# Designing a nanobody against an Algoriphagus PIN domain protein

The target is a predicted nucleic acid-binding protein from Algoriphagus that contains a PIN domain.

Target sequence: MVKIFLDTNVILDLLGKREPFYEDAKLFLNLHSNGLARLQIAESSLGNLYYLAFNVYKLEYSEFTLSEFITVCDILSAGKEVIYKSLNSNFKDKEDALQYYTALVNRCDFLITRDKKDFKYADEIPVISPKEFFAN

Starting nanobody, numbered sequentially along the chain: QVQLVESGGGLVQAGGSLRLSCAASGSISGIIFMGWYRQAPGKQRDFLAVIDIDGNTLYADSVKGRFTISRDNAKNTAYLQMNSLKVEDTAVYYCAALQLRRGLDRYWGQGTQVTVSS

Predicted starting complex, target first:
Amino acid sequence: MVKIFLDTNVILDLLGKREPFYEDAKLFLNLHSNGLARLQIAESSLGNLYYLAFNVYKLEYSEFTLSEFITVCDILSAGKEVIYKSLNSNFKDKEDALQYYTALVNRCDFLITRDKKDFKYADEIPVISPKEFFAN
Amino acid sequence: QVQLVESGGGLVQAGGSLRLSCAASGSISGIIFMGWYRQAPGKQRDFLAVIDIDGNTLYADSVKGRFTISRDNAKNTAYLQMNSLKVEDTAVYYCAALQLRRGLDRYWGQGTQVTVSS
């Protein structure tokens, strides 16, 4: 079963139902529910997700609440060594580096992002957009 | 390189059935998904179904209950059984494979025409 790492913005597309990106983002839930993939998120991203979900988008209870989403995800730990790798990396945005190295040490098969340019130094696992992954 | 060859397309009456085949050859190790898409004239390519090496499947809502994807791992072949065909199913049907090795590559077959007459 493939391990698919979702970056924070893809998770927000899903939870905030942000069109047009929501339609591709929700297909990852379908892959999981049908046994084709395991969804992976970084524990280090949860603080930002809480803030955005409850304070910015003010999500109502729906089938895709944060609680339900986390239930279907593996939550990945970074640890000190991953933090050091991210800080010493060539990534312009060190939070993106933290996500990438979290995915890498947890042996994720893909990293999914709408913004591949932010991950241009990520060369050990494939980085691909939701649209490209589903061959739209 | 992976080569995909579709077969089994053709002309069929509405309500009828067809079975498409997609044989994979070449450097096939690391194929994680095989799937079917279709494209009608003037329309975007539509996802239909996907199957993994363990036989887990996902279907588009438009074909759920009518189409069945399956695979034979020994032959490296995926199948699409299409039942209760409708005129709107008329399209070119493409096989696709997603391969994970050092990177991620997607391969397409040349397509096979399915025409459903009323």

Every structure and binding outcome here comes from computation, and none has been measured.

## Step 1: L58Y and R106L

Q: What happens when the starting design, the first template, takes L58Y in CDR2 and R106L in CDR3?

A: The predicted effect is strongly negative. In the template, L58 rests against target N30 and L31, while R106 hydrogen-bonds to the backbone of target F133 and lies against A135. Tyrosine needs more room than leucine, and a leucine side chain cannot donate a hydrogen bond. Either swap could be responsible, and the variant cannot be placed reliably on the target. The template stays.

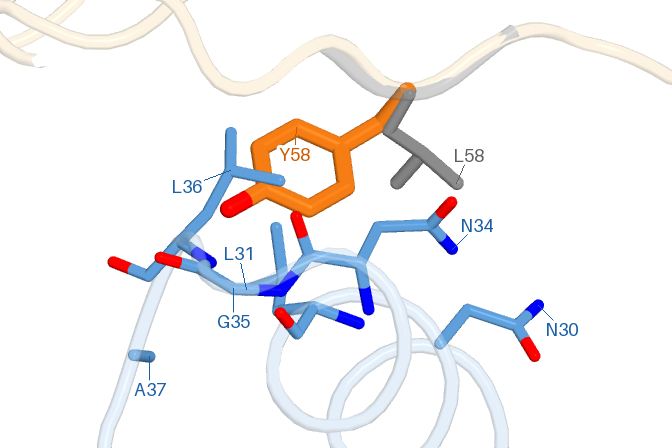
L58Y, laid onto the template's pose near target N30 and L31, with the old side chain gray, the new one orange and target residues blue. Throughout, dashed lines are the polar contacts of just the one model drawn; only those that persist from model to model count as bonds in the text.

## Step 2: D52N and L104P

Q: How does the design fare with D52N in CDR2 and L104P in CDR3?

A: It is expected to be a much weaker binder. D52 only grazes target G35 and L36, and the uncharged N52 settles against L36. L104 covers a nonpolar patch made of target F110, P126 and I128, but proline reaches only P126 and I128. Losing F110 and constraining the loop's backbone plausibly explain the result, though the swaps are not separated. Neither is kept.

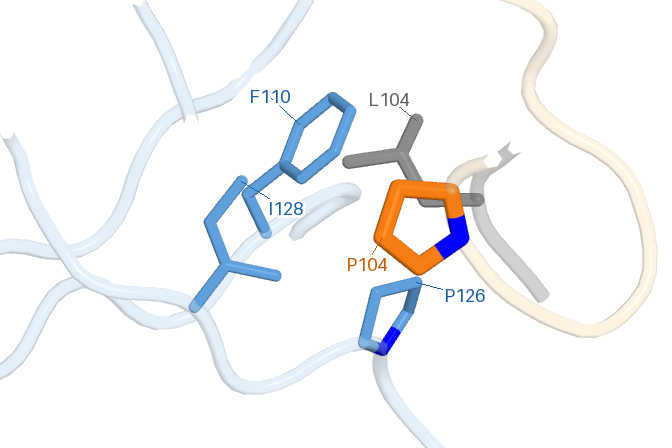
L104P beside target F110, P126 and I128.

## Step 3: F33Y and R106L

Q: Suppose F33Y in CDR1 is paired with R106L in CDR3. What follows?

A: A large predicted loss follows. The template's F33 sits against target L36, where an added hydroxyl might be buried without a partner. R106L again removes the side chain that bonds to the target backbone. No dependable complex emerges, and although both pairings with R106L have fared badly, neither isolates it. The template is unchanged.

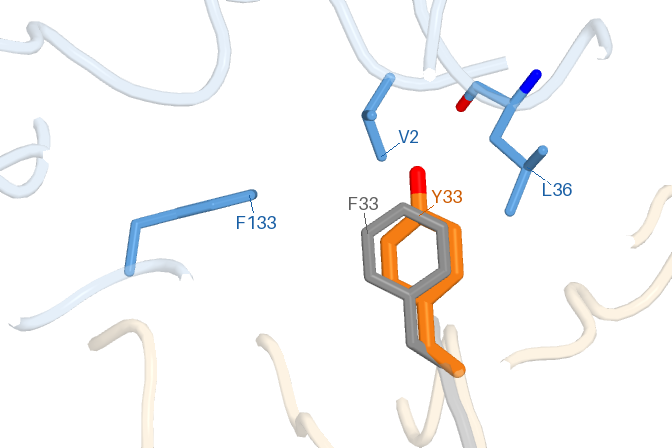
F33Y, laid onto the template's pose, with target V2, L36 and F133.

## Step 4: L100E and G103F

Q: What do L100E and G103F, both in CDR3, do together?

A: They are predicted to be highly deleterious. L100 nestles against target D109, F110 and P126, so glutamate would bring a negative charge next to both an aspartate and a nonpolar surface. G103 only brushes P126, and phenylalanine adds a bulky ring there. Repulsion is a reasonable suspect, but the variant's position is too uncertain to confirm it. Both swaps are dropped.

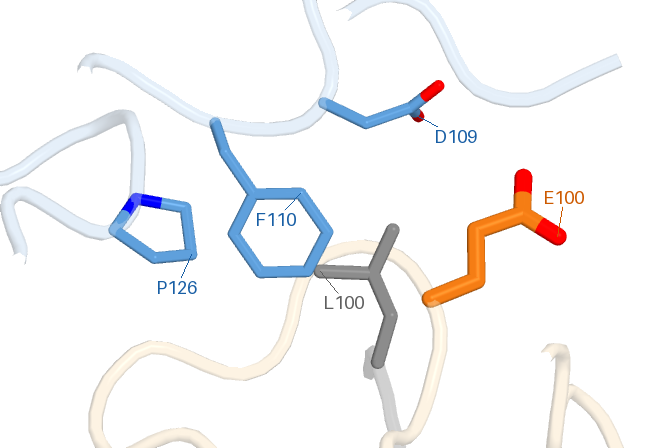
L100E with target D109, F110 and P126.

## Step 5: V50L and L104F

Q: What about V50L in CDR2 together with L104F in CDR3?

A: This pair is predicted to be beneficial. V50 lightly touches target L36, and the longer leucine also just reaches L31. F104 keeps the partners that L104 had, target F110, P126 and I128, and offers them a broad aromatic face. Fuller coverage of nonpolar surface may explain the gain, though neither swap can claim it alone. This variant becomes the template.

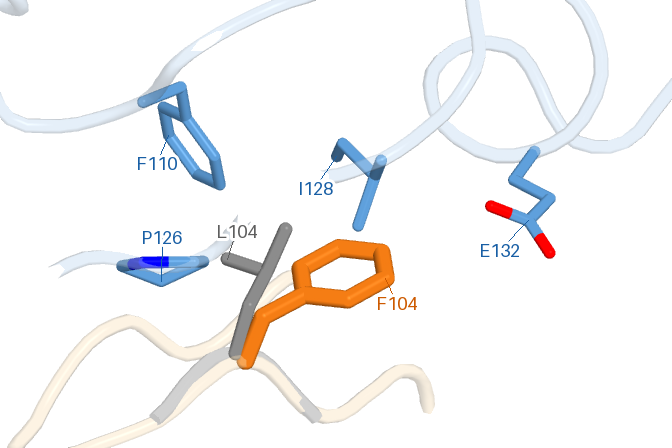
L104F among target F110, P126, I128 and E132.

## Step 6: R106D

Q: What is the effect of R106D, alone in CDR3?

A: The variant is expected to bind far more weakly. In the current template, R106 hydrogen-bonds to the backbone of target E132 and F133 and lies along A135. Arginine's long side chain ends in donors that suit backbone carbonyls, whereas aspartate is short, accepts hydrogen bonds and shares the charge of E132. The model finds no convincing way to dock it, which suggests that those bonds or the charge matter. R106 stays.

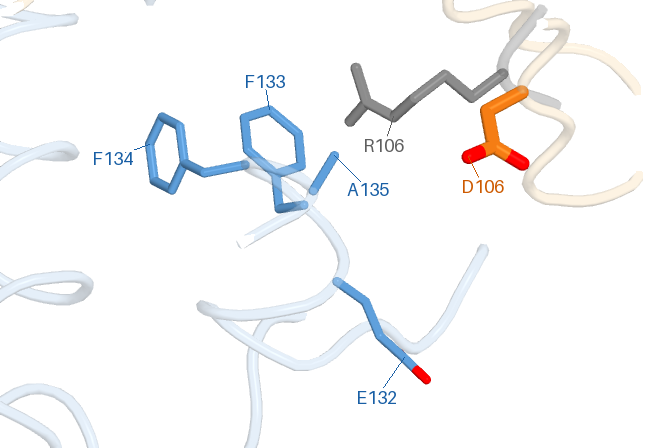
R106D next to target E132, F133, F134 and A135.

## Step 7: D52Y and R106T

Q: Where do D52Y in CDR2 and R106T in CDR3 lead?

A: They lead to a steep predicted loss, with no trustworthy binding geometry. D52 now rests on target L36, where tyrosine would need much more space. Threonine can donate a hydrogen bond, but it is probably too short to reach the E132 and F133 backbone as arginine does. Either change could contribute, and the template stands.

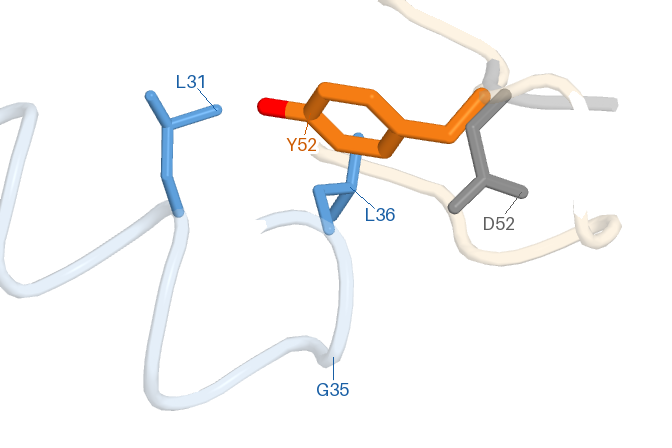
D52Y, laid onto the template's pose, with target L31, G35 and L36.

## Step 8: D52M and R106L

Q: And if the swaps are D52M in CDR2 and R106L in CDR3?

A: The predicted effect is sharply negative, and the placement is again unreliable. Flexible, nonpolar methionine could in principle suit target L36, the neighbor of D52. However, leucine at 106 gives up the bonds to target E132 and F133. Every variant lacking R106 has fared badly, so its removal may hide whatever D52M does. Neither swap is carried forward.

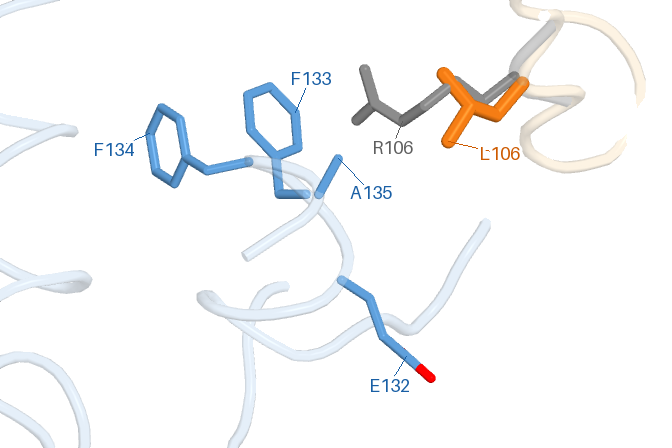
R106L, laid onto the template's pose, beside target E132, F133, F134 and A135.

## Step 9: N56Y and L58P

Q: How does CDR2 respond to N56Y and L58P?

A: The two are predicted to be severely deleterious. N56 hydrogen-bonds to the backbone of target G35 and fits against G35 and L36, while L58 covers N30 and L31. Tyrosine is unlikely to reproduce the short amide's geometry, and proline may distort the binder's strand. With no credible complex to inspect, the blame cannot be divided. The template remains.

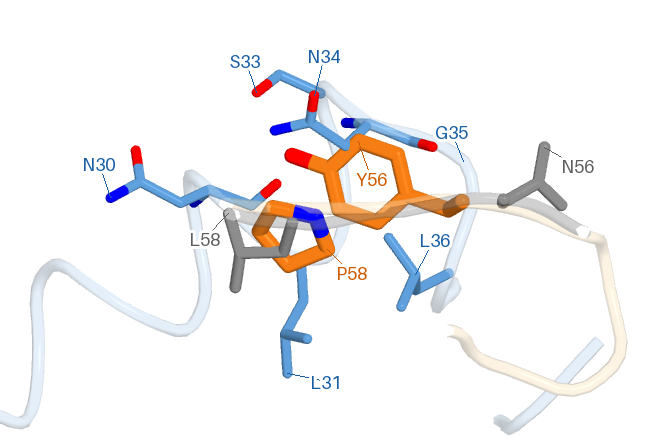
N56Y and L58P, laid onto the template's pose, near target N30, L31, G35 and L36.

## Step 10: F33Q

Q: What comes of F33Q by itself in CDR1?

A: A much weaker binder is expected. The template's F33 contacts target L36 and F133, both hydrophobic. Glutamine replaces the ring with a flexible, polar side chain, and the model can no longer settle on a binding mode. The likely lesson is that this spot needs a substantial nonpolar group, so F33 is retained.

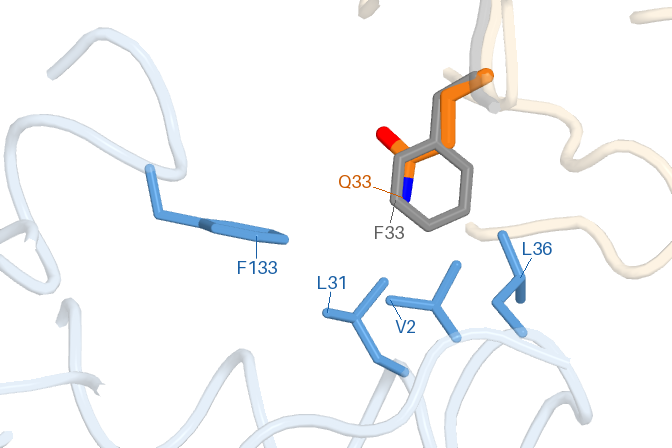
F33Q, laid onto the template's pose, among target V2, L31, L36 and F133.

## Step 11: L58Y

Q: What does L58Y in CDR2 do without a second swap?

A: It gives a large predicted loss. L58 lies against target N30 and L31. Y58 forms a hydrogen bond to N30 and contacts N30, N34 and L36, but it leaves L31. The new bond may not repay the lost fit between leucines, although the contacts alone hardly explain so large a drop. L58Y could therefore have contributed in step 1, and it is discarded again.

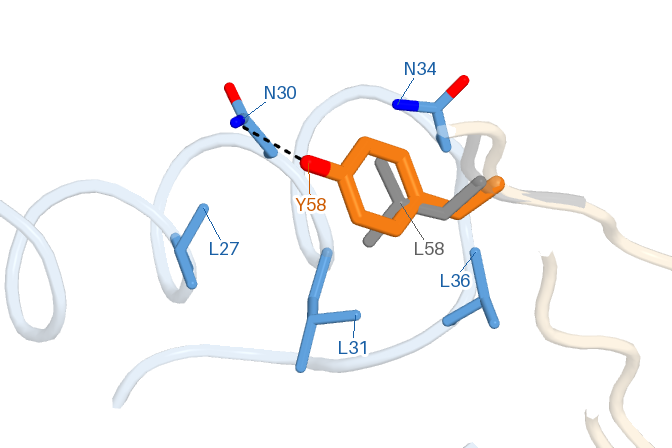
L58Y with target L27, N30, L31, N34 and L36.

## Step 12: T57A and G103V

Q: What results from T57A in CDR2 and G103V in CDR3?

A: The predicted effect is positive. A57 only skims target N34 and L36, just as T57 did. G103 brushed target P126, and V103 has no consistent contact with the target. The contacts thus do not explain the gain, which might come from changes in loop shape or flexibility. Both swaps enter the template.

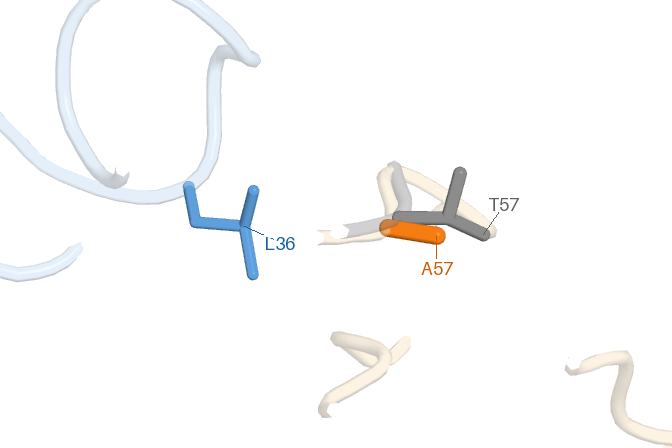
T57A near target L36.

## Step 13: L58I and F104L

Q: How do L58I in CDR2 and F104L in CDR3 compare with the template?

A: Together they are predicted to be neutral. I58 keeps target N30 and L31 while exchanging L36 for N34. L104 holds on to target F110 and P126 but loses I128. Elsewhere, binder F47 gains contact with target L27 and a backbone hydrogen bond to N136, and binder D61 forms a salt bridge with target K26. Gains and losses may cancel, and the template keeps L58 and F104.

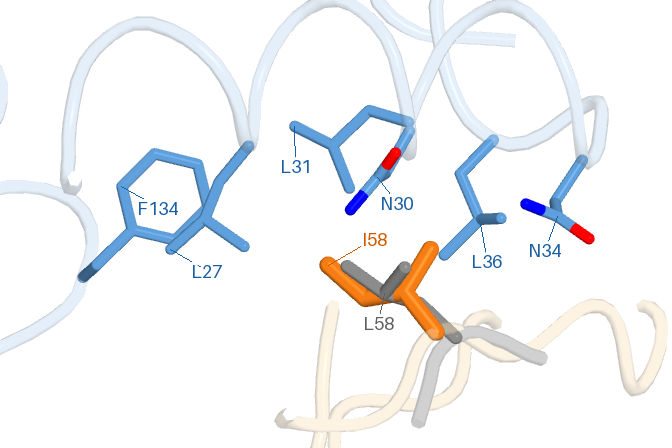
L58I surrounded by target L27, N30, L31, N34, L36 and F134.

## Step 14: N56S

Q: What is the consequence of N56S in CDR2?

A: The design is expected to be a weaker binder. Serine still touches target L36, but it loses both the contact with G35 and the hydrogen bond that N56 makes to that residue's backbone. It is polar like asparagine, yet apparently too short for the job. N56 stays.

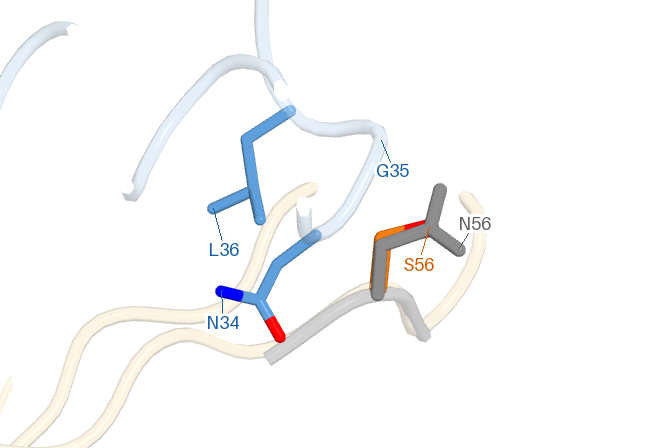
N56S beside target N34, G35 and L36.

## Step 15: L98M

Q: What does L98M in CDR3 bring?

A: It brings a predicted gain. In the template, L98 makes only glancing contact with target F133, whereas M98 packs against it. Methionine is longer and unbranched, and its sulfur pairs well with aromatic rings, which probably improves the fit. Binder R45, in the framework, also gains a hydrogen bond to the backbone of target A135. The swap is kept.

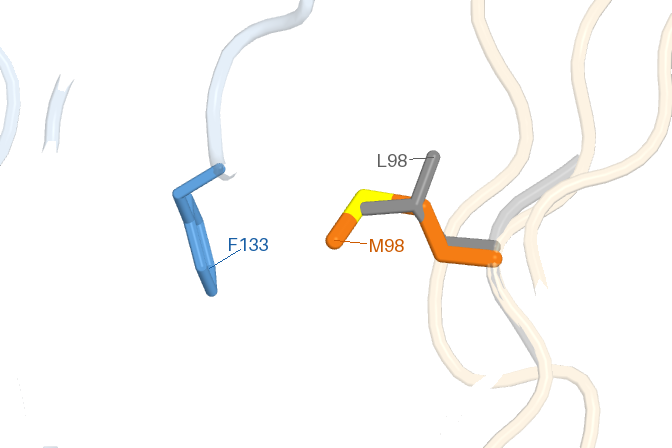
L98M with target F133.

## What this target wants from a binder

The best design overall carries V50L, T57A, L98M, G103V and L104F. It is expected to be a much stronger binder than the start, and its interface is modelled with confidence.

Final sequence: QVQLVESGGGLVQAGGSLRLSCAASGSISGIIFMGWYRQAPGKQRDFLALIDIDGNALYADSVKGRFTISRDNAKNTAYLQMNSLKVEDTAVYYCAAMQLRRVFDRYWGQGTQVTVSS

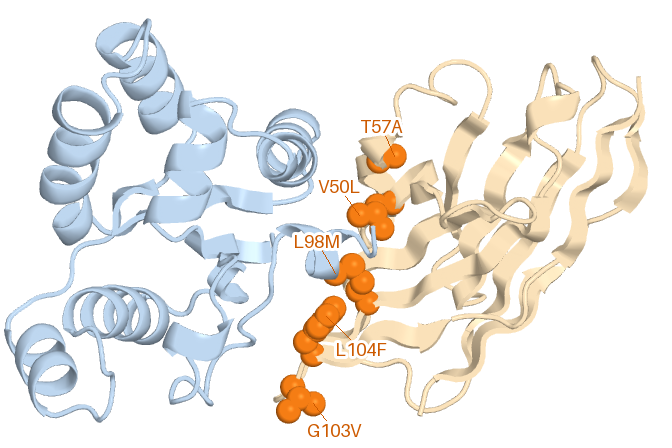
The whole final complex, with the target pale blue, the binder pale orange and side chains that differ from the start as orange spheres.

The predictions favor nonpolar side chains over the target's hydrophobic surface. Binder F33 covers target V2, L36 and F133, while M98 meets F133 and L50 meets F134. L100 and F104 share the patch around target F110 and P126. Position 58 appears to suit an aliphatic residue against target L31, with leucine retained and isoleucine tolerated in one pairing.

They also favor polar side chains that can reach the target's backbone: R106 for E132 and F133, and N56 for G35. Binder Y37 and R45 add backbone bonds to target F134 and A135, while I32 and W108 contact target V2 and A135, respectively, though none of these was varied.

The clearest swaps to avoid are R106D, F33Q, L58Y and, less severely, N56S, each predicted to be deleterious alone. Proline at 58 or 104, glutamate at 100 and the other replacements for R106 appear only in losing pairs, so the warning against them is less certain.